Researcher: The target is an mRNA interferase from Hyphomicrobiales.

Target sequence: MTTTTPAEKRFEPGEVYWVDLDPVVGSEQGGRRPVLILSDESLHRISGRILVCPITSNRQFWPTKVIIPPGCVVSGALLTDQARMLDRARARRYIGRLPDDLTVRVKHRIAAYMGIAPTLEPEAP

Starting minibinder sequence: DEKEKKEIEELKIKMEKSRAKKELYKEEYLRGGNVSAKDLQAAINEHEFYTQLYNNAVRDYEERHQ

Backbone model:
Amino acid sequence: MTTTTPAEKRFEPGEVYWVDLDPVVGSEQGGRRPVLILSDESLHRISGRILVCPITSNRQFWPTKVIIPPGCVVSGALLTDQARMLDRARARRYIGRLPDDLTVRVKHRIAAYMGIAPTLEPEAP
Amino acid sequence: DEKEKKEIEELKIKMEKSRAKKELYKEEYLRGGNVSAKDLQAAINEHEFYTQLYNNAVRDYEERHQ
Repeated sequence: MTTTTPAEKRFEPGEVYWVDLDPVVGSEQGGRRPVLILSDESLHRISGRILVCPITSNRQFWPTKVIIPPGCVVSGALLTDQARMLDRARARRYIGRLPDDLTVRVKHRIAAYMGIAPTLEPEAP
Repeated sequence: DEKEKKEIEELKIKMEKSRAKKELYKEEYLRGGNVSAKDLQAAINEHEFYTQLYNNAVRDYEERHQ
């Protein structure tokens, strides 16, 4: 009885998963990459979807990137302007967890894109 | 299982390709060739990225299949 991700897995904000971002149709190449989970369980349970922020190896400066600090389970940059809703079944494998202050920073950046003033958490311990 | 082994193999290939690119760029940079410090750093970052993903996948697999 191997678990499937959507029925048995509870996703928490701050977790990183290996996911399929693109559907595979015919000869199309799928885009697999790590993503940071942003949404909480209430959304996941109601909709069967997860809100995620993709991670890229390209750390070249761009205003919407948040650089992942050294020592984390993954390296690279969080693409805060490319956050998207995915069906939870797209999550393939749990990788680990990023620091909570980083996840909060990403959420604040995305909230700012929508004109919402963030709660200040400038430098978590 | 077999899907997990396939994922690990894909990550290994990406890690090895990025390592080869990093090594090539390092040689060209040190030689004063057409590789900038920015290009070399990007190749280093890419190799680190896939190495961490590969190591994580292998470690996770081994812990679940002991």

Modeller: Every structure and binding outcome here is computed, and none is measured.

Researcher: Does the binder's Q52Y variant hold on to the target more tightly than the starting design?

Modeller: Seemingly not; its predicted grip loosens drastically. Gln52, on binder helix 2, hydrogen-bonds to a target loop, reaching the backbone of Cys72 and Ser75 and the Ser75 side chain while resting against Val74. With tyrosine, no reliable bound arrangement emerges. The bulky ring probably cannot reproduce the amide's bonding geometry. The starting design remains the baseline, the best so far.

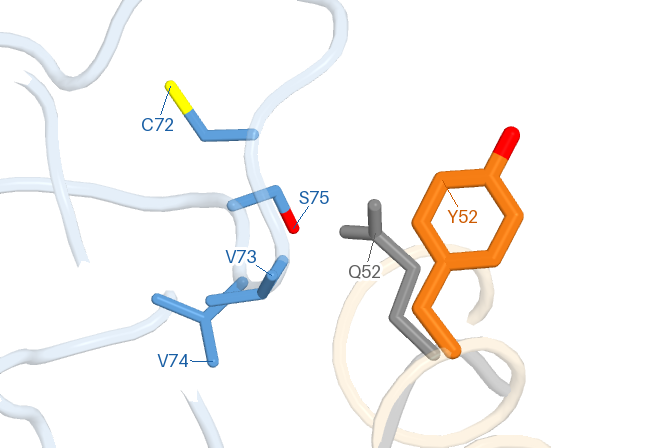
Q52Y is overlaid on the baseline pose beside target Cys72, Val73, Val74 and Ser75, with the old side chain gray, the new one orange and target residues blue. Throughout, dashed lines are the polar contacts of just the one model drawn; the text counts only contacts that most of the models share.

Researcher: Is binding better after D60E, or not?

Modeller: Not better; it is predicted to be about the same. Asp60, on binder helix 2, only grazes target Arg93, and glutamate finds no lasting contact. Extending the same negative charge by one carbon appears to offer nothing, so Asp60 stays.

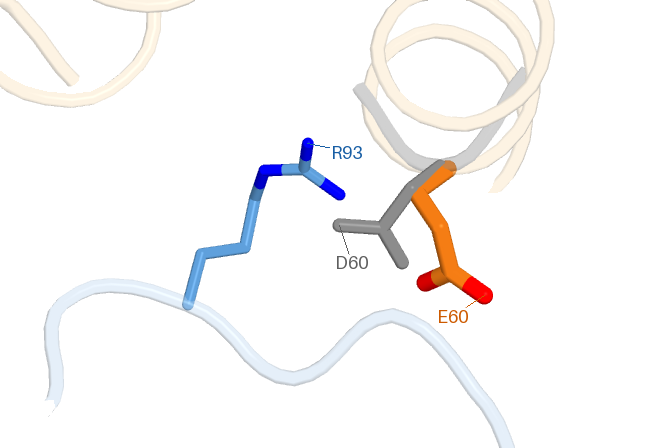
D60E is shown with target Arg93.

Researcher: How does K3E look for binding?

Modeller: Promising: predicted binding improves. Neither lysine nor glutamate at this site early in binder helix 1 touches the target steadily, and binder Leu53 loses its contact with target Trp18. The contacts therefore don't explain the gain. An acid may suit the positive end of the helix dipole, but that is an inference. K3E joins the baseline.

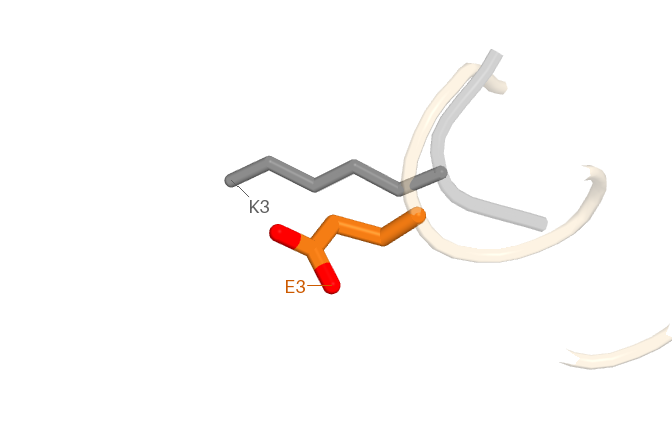
K3E is shown with no target residue near enough to draw.

Researcher: Does E7D sacrifice binding strength?

Modeller: No, modelled strength is roughly preserved. Glu7, on binder helix 1, lies against target Trp18 and Arg93 and forms a salt bridge with that arginine. The shorter aspartate pairs with target Arg32 and Arg92 instead. This arginine-rich patch seems to offer an acid alternative partners. With no clear gain, the baseline keeps Glu7.

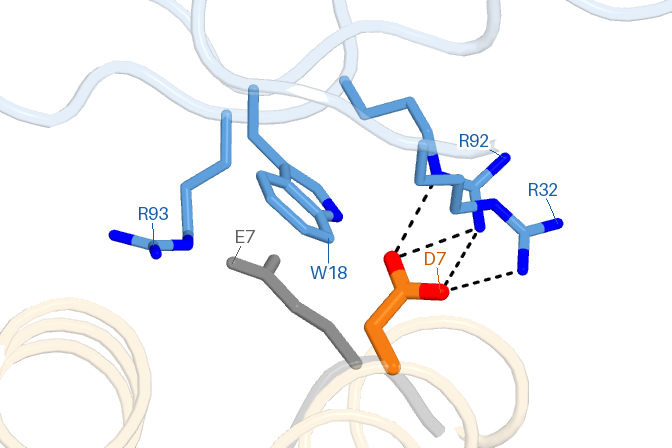
E7D is shown among target Trp18, Arg32, Arg92 and Arg93.

Researcher: Does the N45D swap tend to improve or spoil binding?

Modeller: It tends to improve it in the predictions. Asn45, on binder helix 2, hydrogen-bonds to target Arg59 and rests against it. Aspartate keeps the packing without the hydrogen bond. A negative charge beside arginine is chemically reasonable, but no salt bridge appears, so the cause of the gain is uncertain. N45D is carried forward.

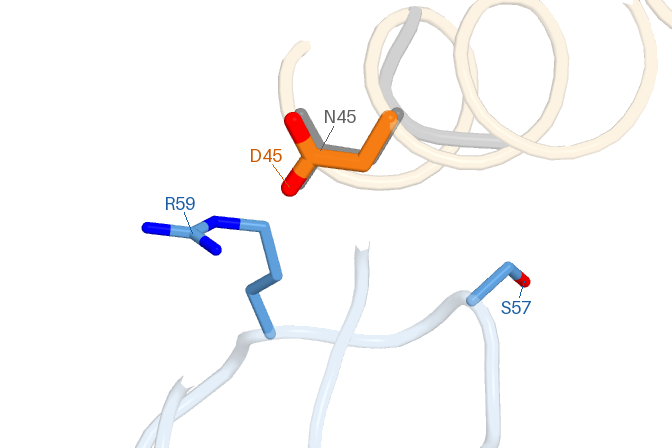
N45D is shown beside target Ser57 and Arg59.

Researcher: Does the F49T variant grip the target more tightly?

Modeller: Seemingly not; its computed hold is far weaker. Phe49, on binder helix 2, nestles among target Pro34, Thr56, Ser57 and Val74. The threonine variant cannot be placed on the target with any certainty. A small, polar side chain presumably leaves empty the space that the aromatic ring fills. Phe49 stays.

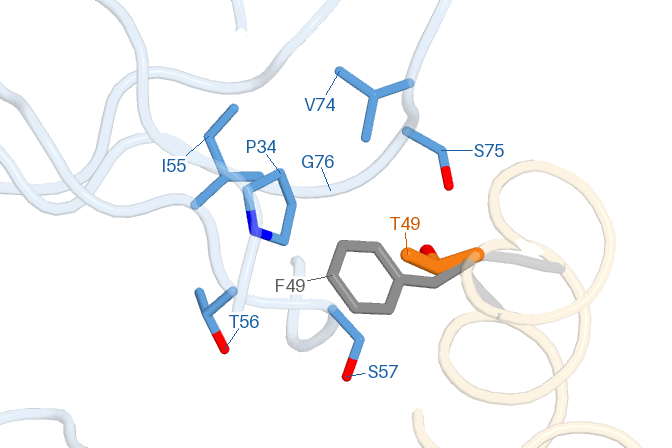
F49T is overlaid on the baseline pose among target residues including Pro34, Thr56, Ser57 and Val74.

Researcher: Is binding better after N56M, or not?

Modeller: It's predicted to be much worse. Asn56, on binder helix 2, hydrogen-bonds to target Arg93 and the backbone of Ile95. Methionine merely brushes those residues and target Val73. Binder Phe49 gains contact with target Ile55 and Ser75, but that apparently cannot make up for the missing polar bonds. The swap is dropped.

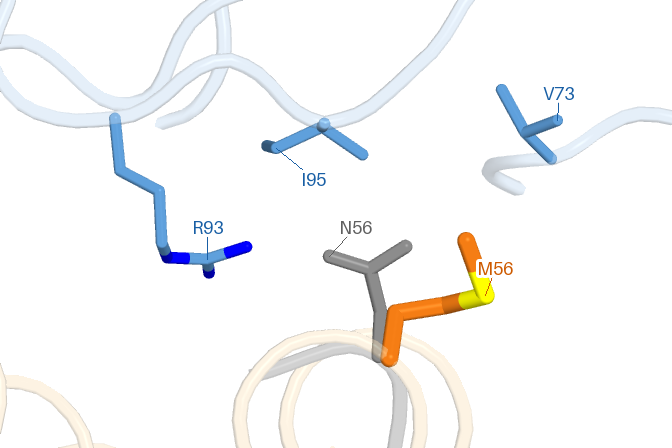
N56M is shown with target Val73, Arg93 and Ile95.

Researcher: How does L53R look in this round?

Modeller: Poor; predicted binding deteriorates sharply. Leu53, on binder helix 2, makes a nonpolar contact with target Pro34, whereas the arginine variant has no dependable binding position. A long, positively charged side chain is probably costly to bury there, particularly with target Arg32 and Arg33 nearby. The baseline keeps leucine.

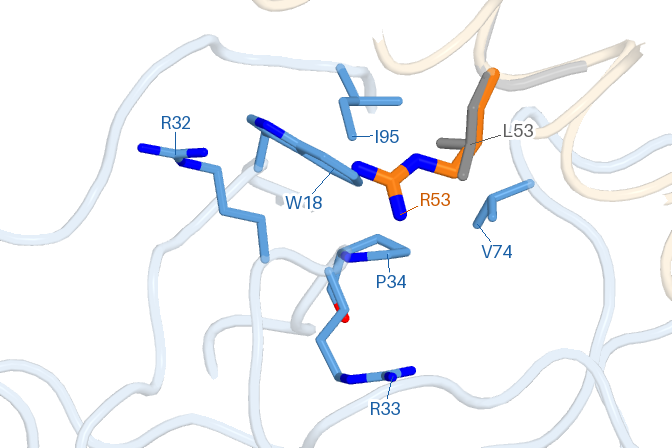
L53R is overlaid on the baseline pose near target Trp18, Arg32, Arg33, Pro34, Val74 and Ile95.

Researcher: Does N56E sacrifice binding strength?

Modeller: Yes, a great deal of predicted strength is sacrificed. Binder Asn56 bonds to target Arg93 and the Ile95 backbone, but glutamate leaves the whole docking arrangement uncertain. Although an acid could attract arginine, glutamate is longer than asparagine and lacks its hydrogen-bond donor, either of which may spoil the fit. Asn56 stays.

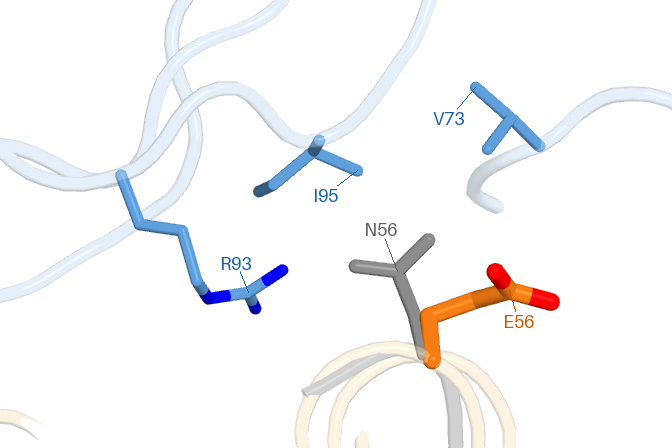
N56E is overlaid on the baseline pose beside target Val73, Arg93 and Ile95.

Researcher: Does E27K tend to help binding or spoil it?

Modeller: It tends to help, as modelled. Position 27, on binder helix 1, has no persistent contact with the target as either glutamate or lysine, so the contacts offer no explanation. The charge reversal runs opposite to K3E, which argues against a simple rule about overall charge. E27K enters the baseline.

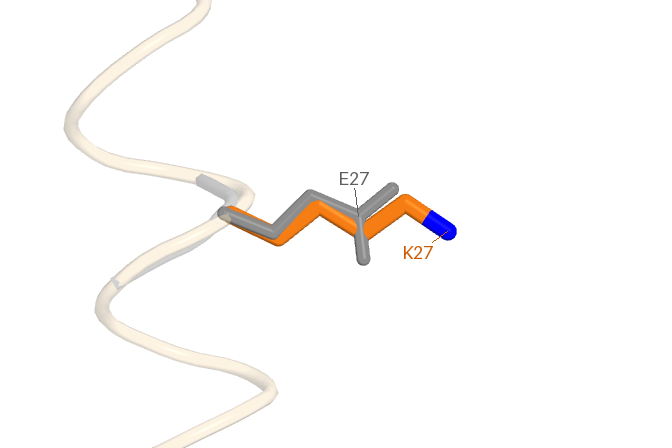
E27K is shown with no target residue within drawing distance.

Researcher: Does the L11V variant hold on more tightly?

Modeller: Seemingly not; its predicted grip loosens. Leu11, on binder helix 1, leans on target Trp18. Valine does too, and binder Leu53 regains contact with that ring. Valine is shorter and less comfortable in a helix, so it may cover the tryptophan less well or unsettle the binder. Leu11 is retained.

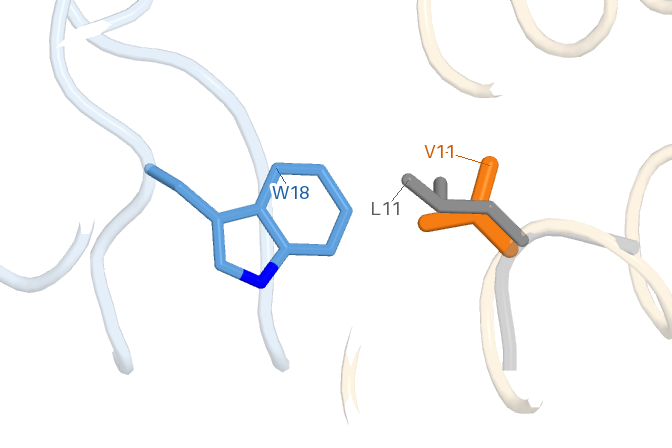
L11V is shown against target Trp18.

Researcher: Is binding better after E4L, or not?

Modeller: Better, yes, by prediction. Glu4, near the beginning of binder helix 1, has no stable target contact, while leucine just reaches target Arg93. So light a touch is a thin explanation, and leucine's strong preference for helices may also contribute. E4L becomes part of the baseline.

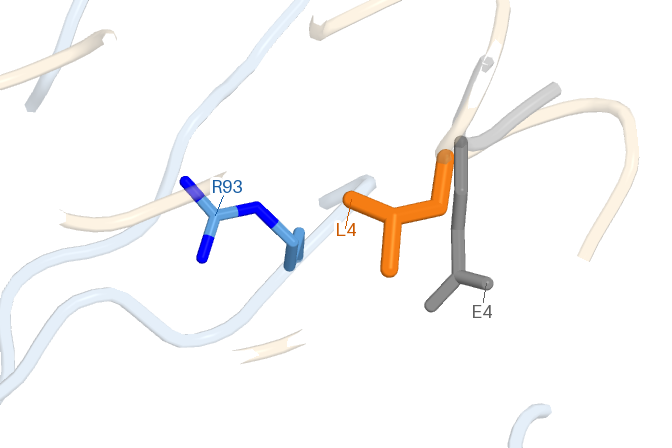
E4L is shown near target Arg93.

Researcher: How does N56I look for binding?

Modeller: Poor; computed binding falls steeply. In this baseline, binder Asn56 rests against target Ile95 as well as hydrogen-bonding to its backbone and to Arg93. Isoleucine sits against target Val73 and Ile95, but its side chain cannot form hydrogen bonds. Nonpolar contact seems no substitute at this site, so the baseline stands.

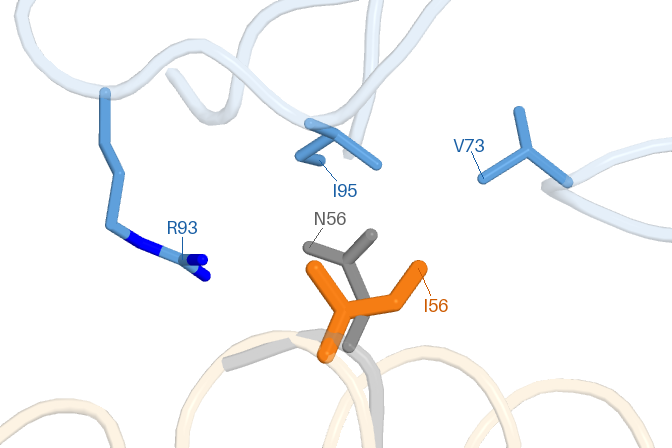
N56I is shown beside target Val73, Arg93 and Ile95.

Researcher: Does E7F sacrifice binding strength?

Modeller: Yes, expected strength drops. Phenylalanine keeps binder Glu7's packing against target Trp18 and Arg93 and adds Ile95, but gives up the salt bridge. Elsewhere, binder Glu10 and Lys14 now meet target Trp18, and binder Phe49 meets target Ser75. However, binder Leu53 leaves target Pro34, and binder Asn56 loses its hydrogen bonds. The ring seems to shift the interface, trading valuable polar bonds for extra packing. Glu7 stays.

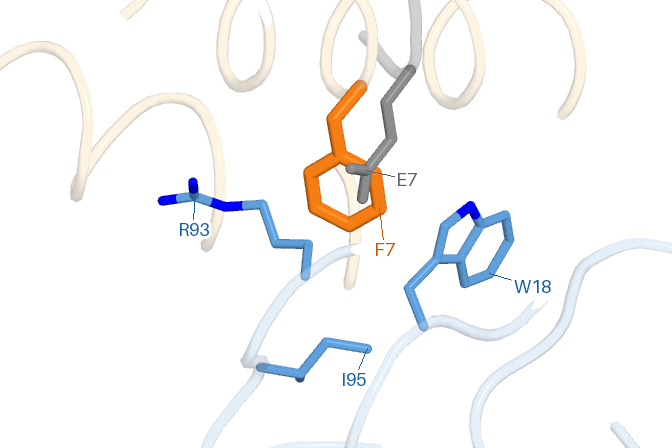
E7F is shown with target Trp18, Arg93 and Ile95.

Researcher: Does the L4P swap tend to improve or spoil binding?

Modeller: It tends to spoil it, according to the prediction. Binder Leu4's light touch on target Arg93 disappears with proline, as does a salt bridge that binder Asp60 makes to the same arginine in this baseline. Proline restricts the backbone and may distort the beginning of helix 1. Leu4 is kept.

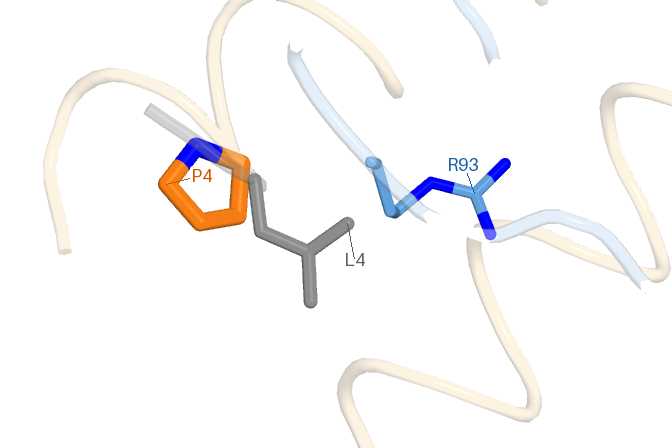
L4P is shown near target Arg93.

Researcher: Does the D45Q variant hold the target more tightly?

Modeller: Seemingly not; its modelled grip stays similar. Like binder Asp45, glutamine lies against target Arg59, and it adds a hydrogen bond to that residue's backbone. Binder Glu48 gains a salt bridge to target Arg59, while binder Glu46 loses contact with target Ser57. These changes may offset each other, and a negative charge at position 45 appears unnecessary. Asp45 remains.

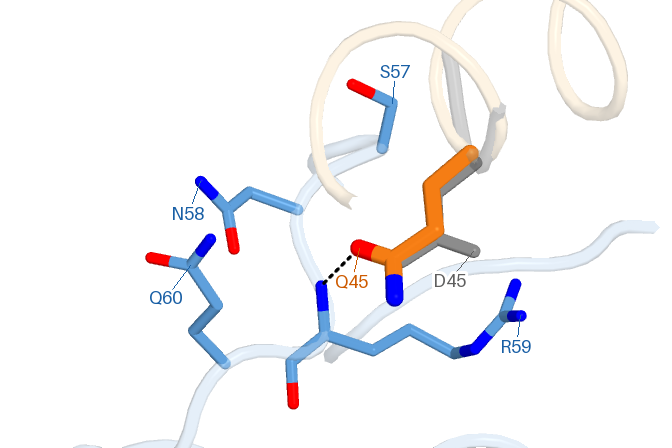
D45Q is shown alongside target Ser57, Asn58, Arg59 and Gln60.

Researcher: Is binding better after K38N, or not?

Modeller: Not better; the prediction is essentially unchanged. Lys38, on binder helix 2, rests against target Gln60 and hydrogen-bonds to it through the binder's backbone. Asparagine loses the packing but keeps the bond, which suggests that lysine's length and charge are dispensable. The baseline keeps Lys38.

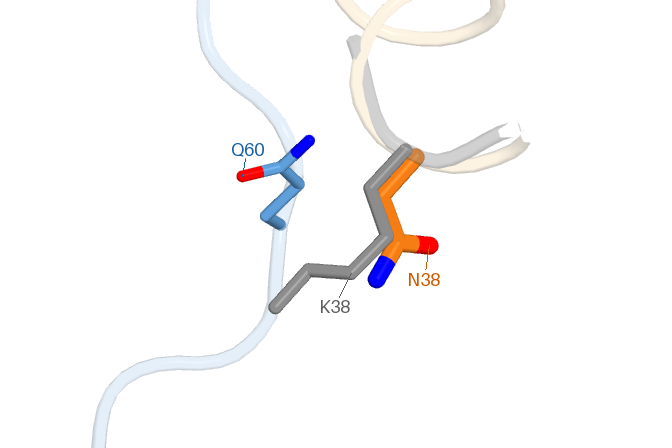
K38N is shown with target Gln60.

Researcher: How does N56T look in this round?

Modeller: Poor; predicted binding deteriorates. Binder Asn56's hydrogen bonds to target Arg93 and Ile95 give way to glancing contacts with those residues and Val73. Threonine is polar, but its hydroxyl probably lacks the amide's reach. The loss is milder than with methionine, glutamate or isoleucine, yet Asn56 still stays.

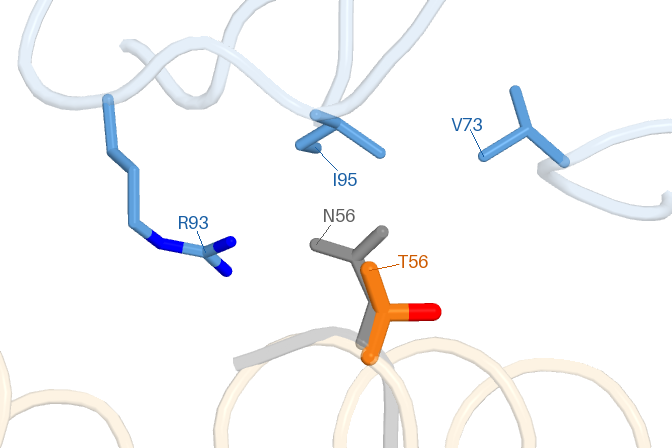
N56T is shown near target Val73, Arg93 and Ile95.

Researcher: Does K38H sacrifice binding strength?

Modeller: Yes, computed strength is sacrificed. Histidine keeps binder Lys38's backbone hydrogen bond to target Gln60 and still lies against it, so the contacts leave the loss unexplained. Since neutral asparagine is tolerated, the ring's shape is a likelier cause than lost charge. The swap is not kept.

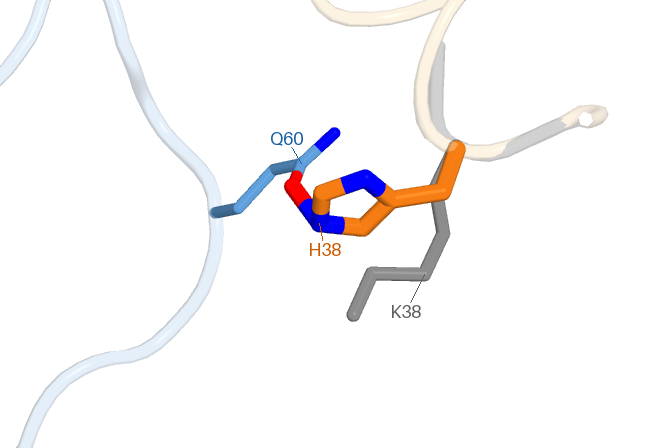
K38H is shown beside target Gln60.

Researcher: Which design is best overall?

Modeller: The one carrying K3E, E4L, E27K and N45D, which is predicted to bind far better than the start and has a confidently modelled interface.

Final sequence: DEELKKEIEELKIKMEKSRAKKELYKKEYLRGGNVSAKDLQAAIDEHEFYTQLYNNAVRDYEERHQ

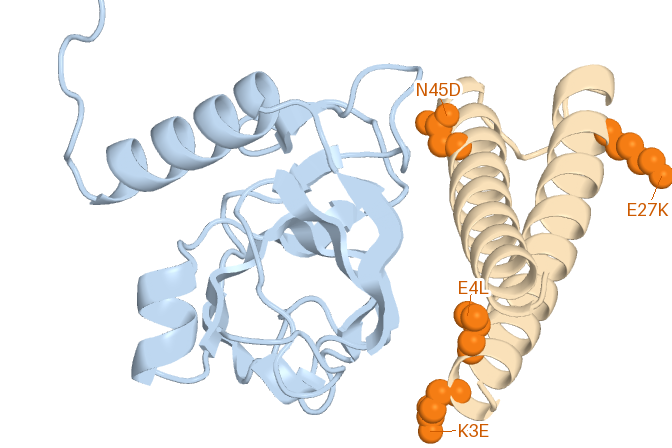
The whole final complex shows the target in pale blue, the binder in pale orange and the side chains that differ from the start as orange spheres.

Researcher: What does this target want from a binder?

Modeller: The predictions favor a helix 2 face that combines nonpolar packing with well-placed amides. Binder Phe49 supplies an aromatic ring against target Pro34, Thr56, Ser57 and Val74, and binder Leu53 adds a nonpolar side chain against the same proline. Binder Gln52 bonds to the target loop at Cys72 and Ser75, while binder Asn56 bonds to target Arg93 and the Ile95 backbone. Every swap tried at these binder positions weakens predicted binding.

Around that core, they favor binder Leu11 against target Trp18 and an acid at binder position 7 facing the target's arginines. Binder Glu10 and Asp60 add salt bridges to target Arg32 and Arg93, respectively. Binder position 45 accepts aspartate or glutamine, and position 38 accepts lysine or asparagine. Binder Glu3, Leu4 and Lys27 are favored too, despite little or no target contact.

On the binder, the predictions argue against rings at positions 7, 38 and 52, proline at 4, smaller branched side chains at 11 and 49, and arginine at 53. They also disfavor giving up Asn56's hydrogen bonds, even in return for more packing.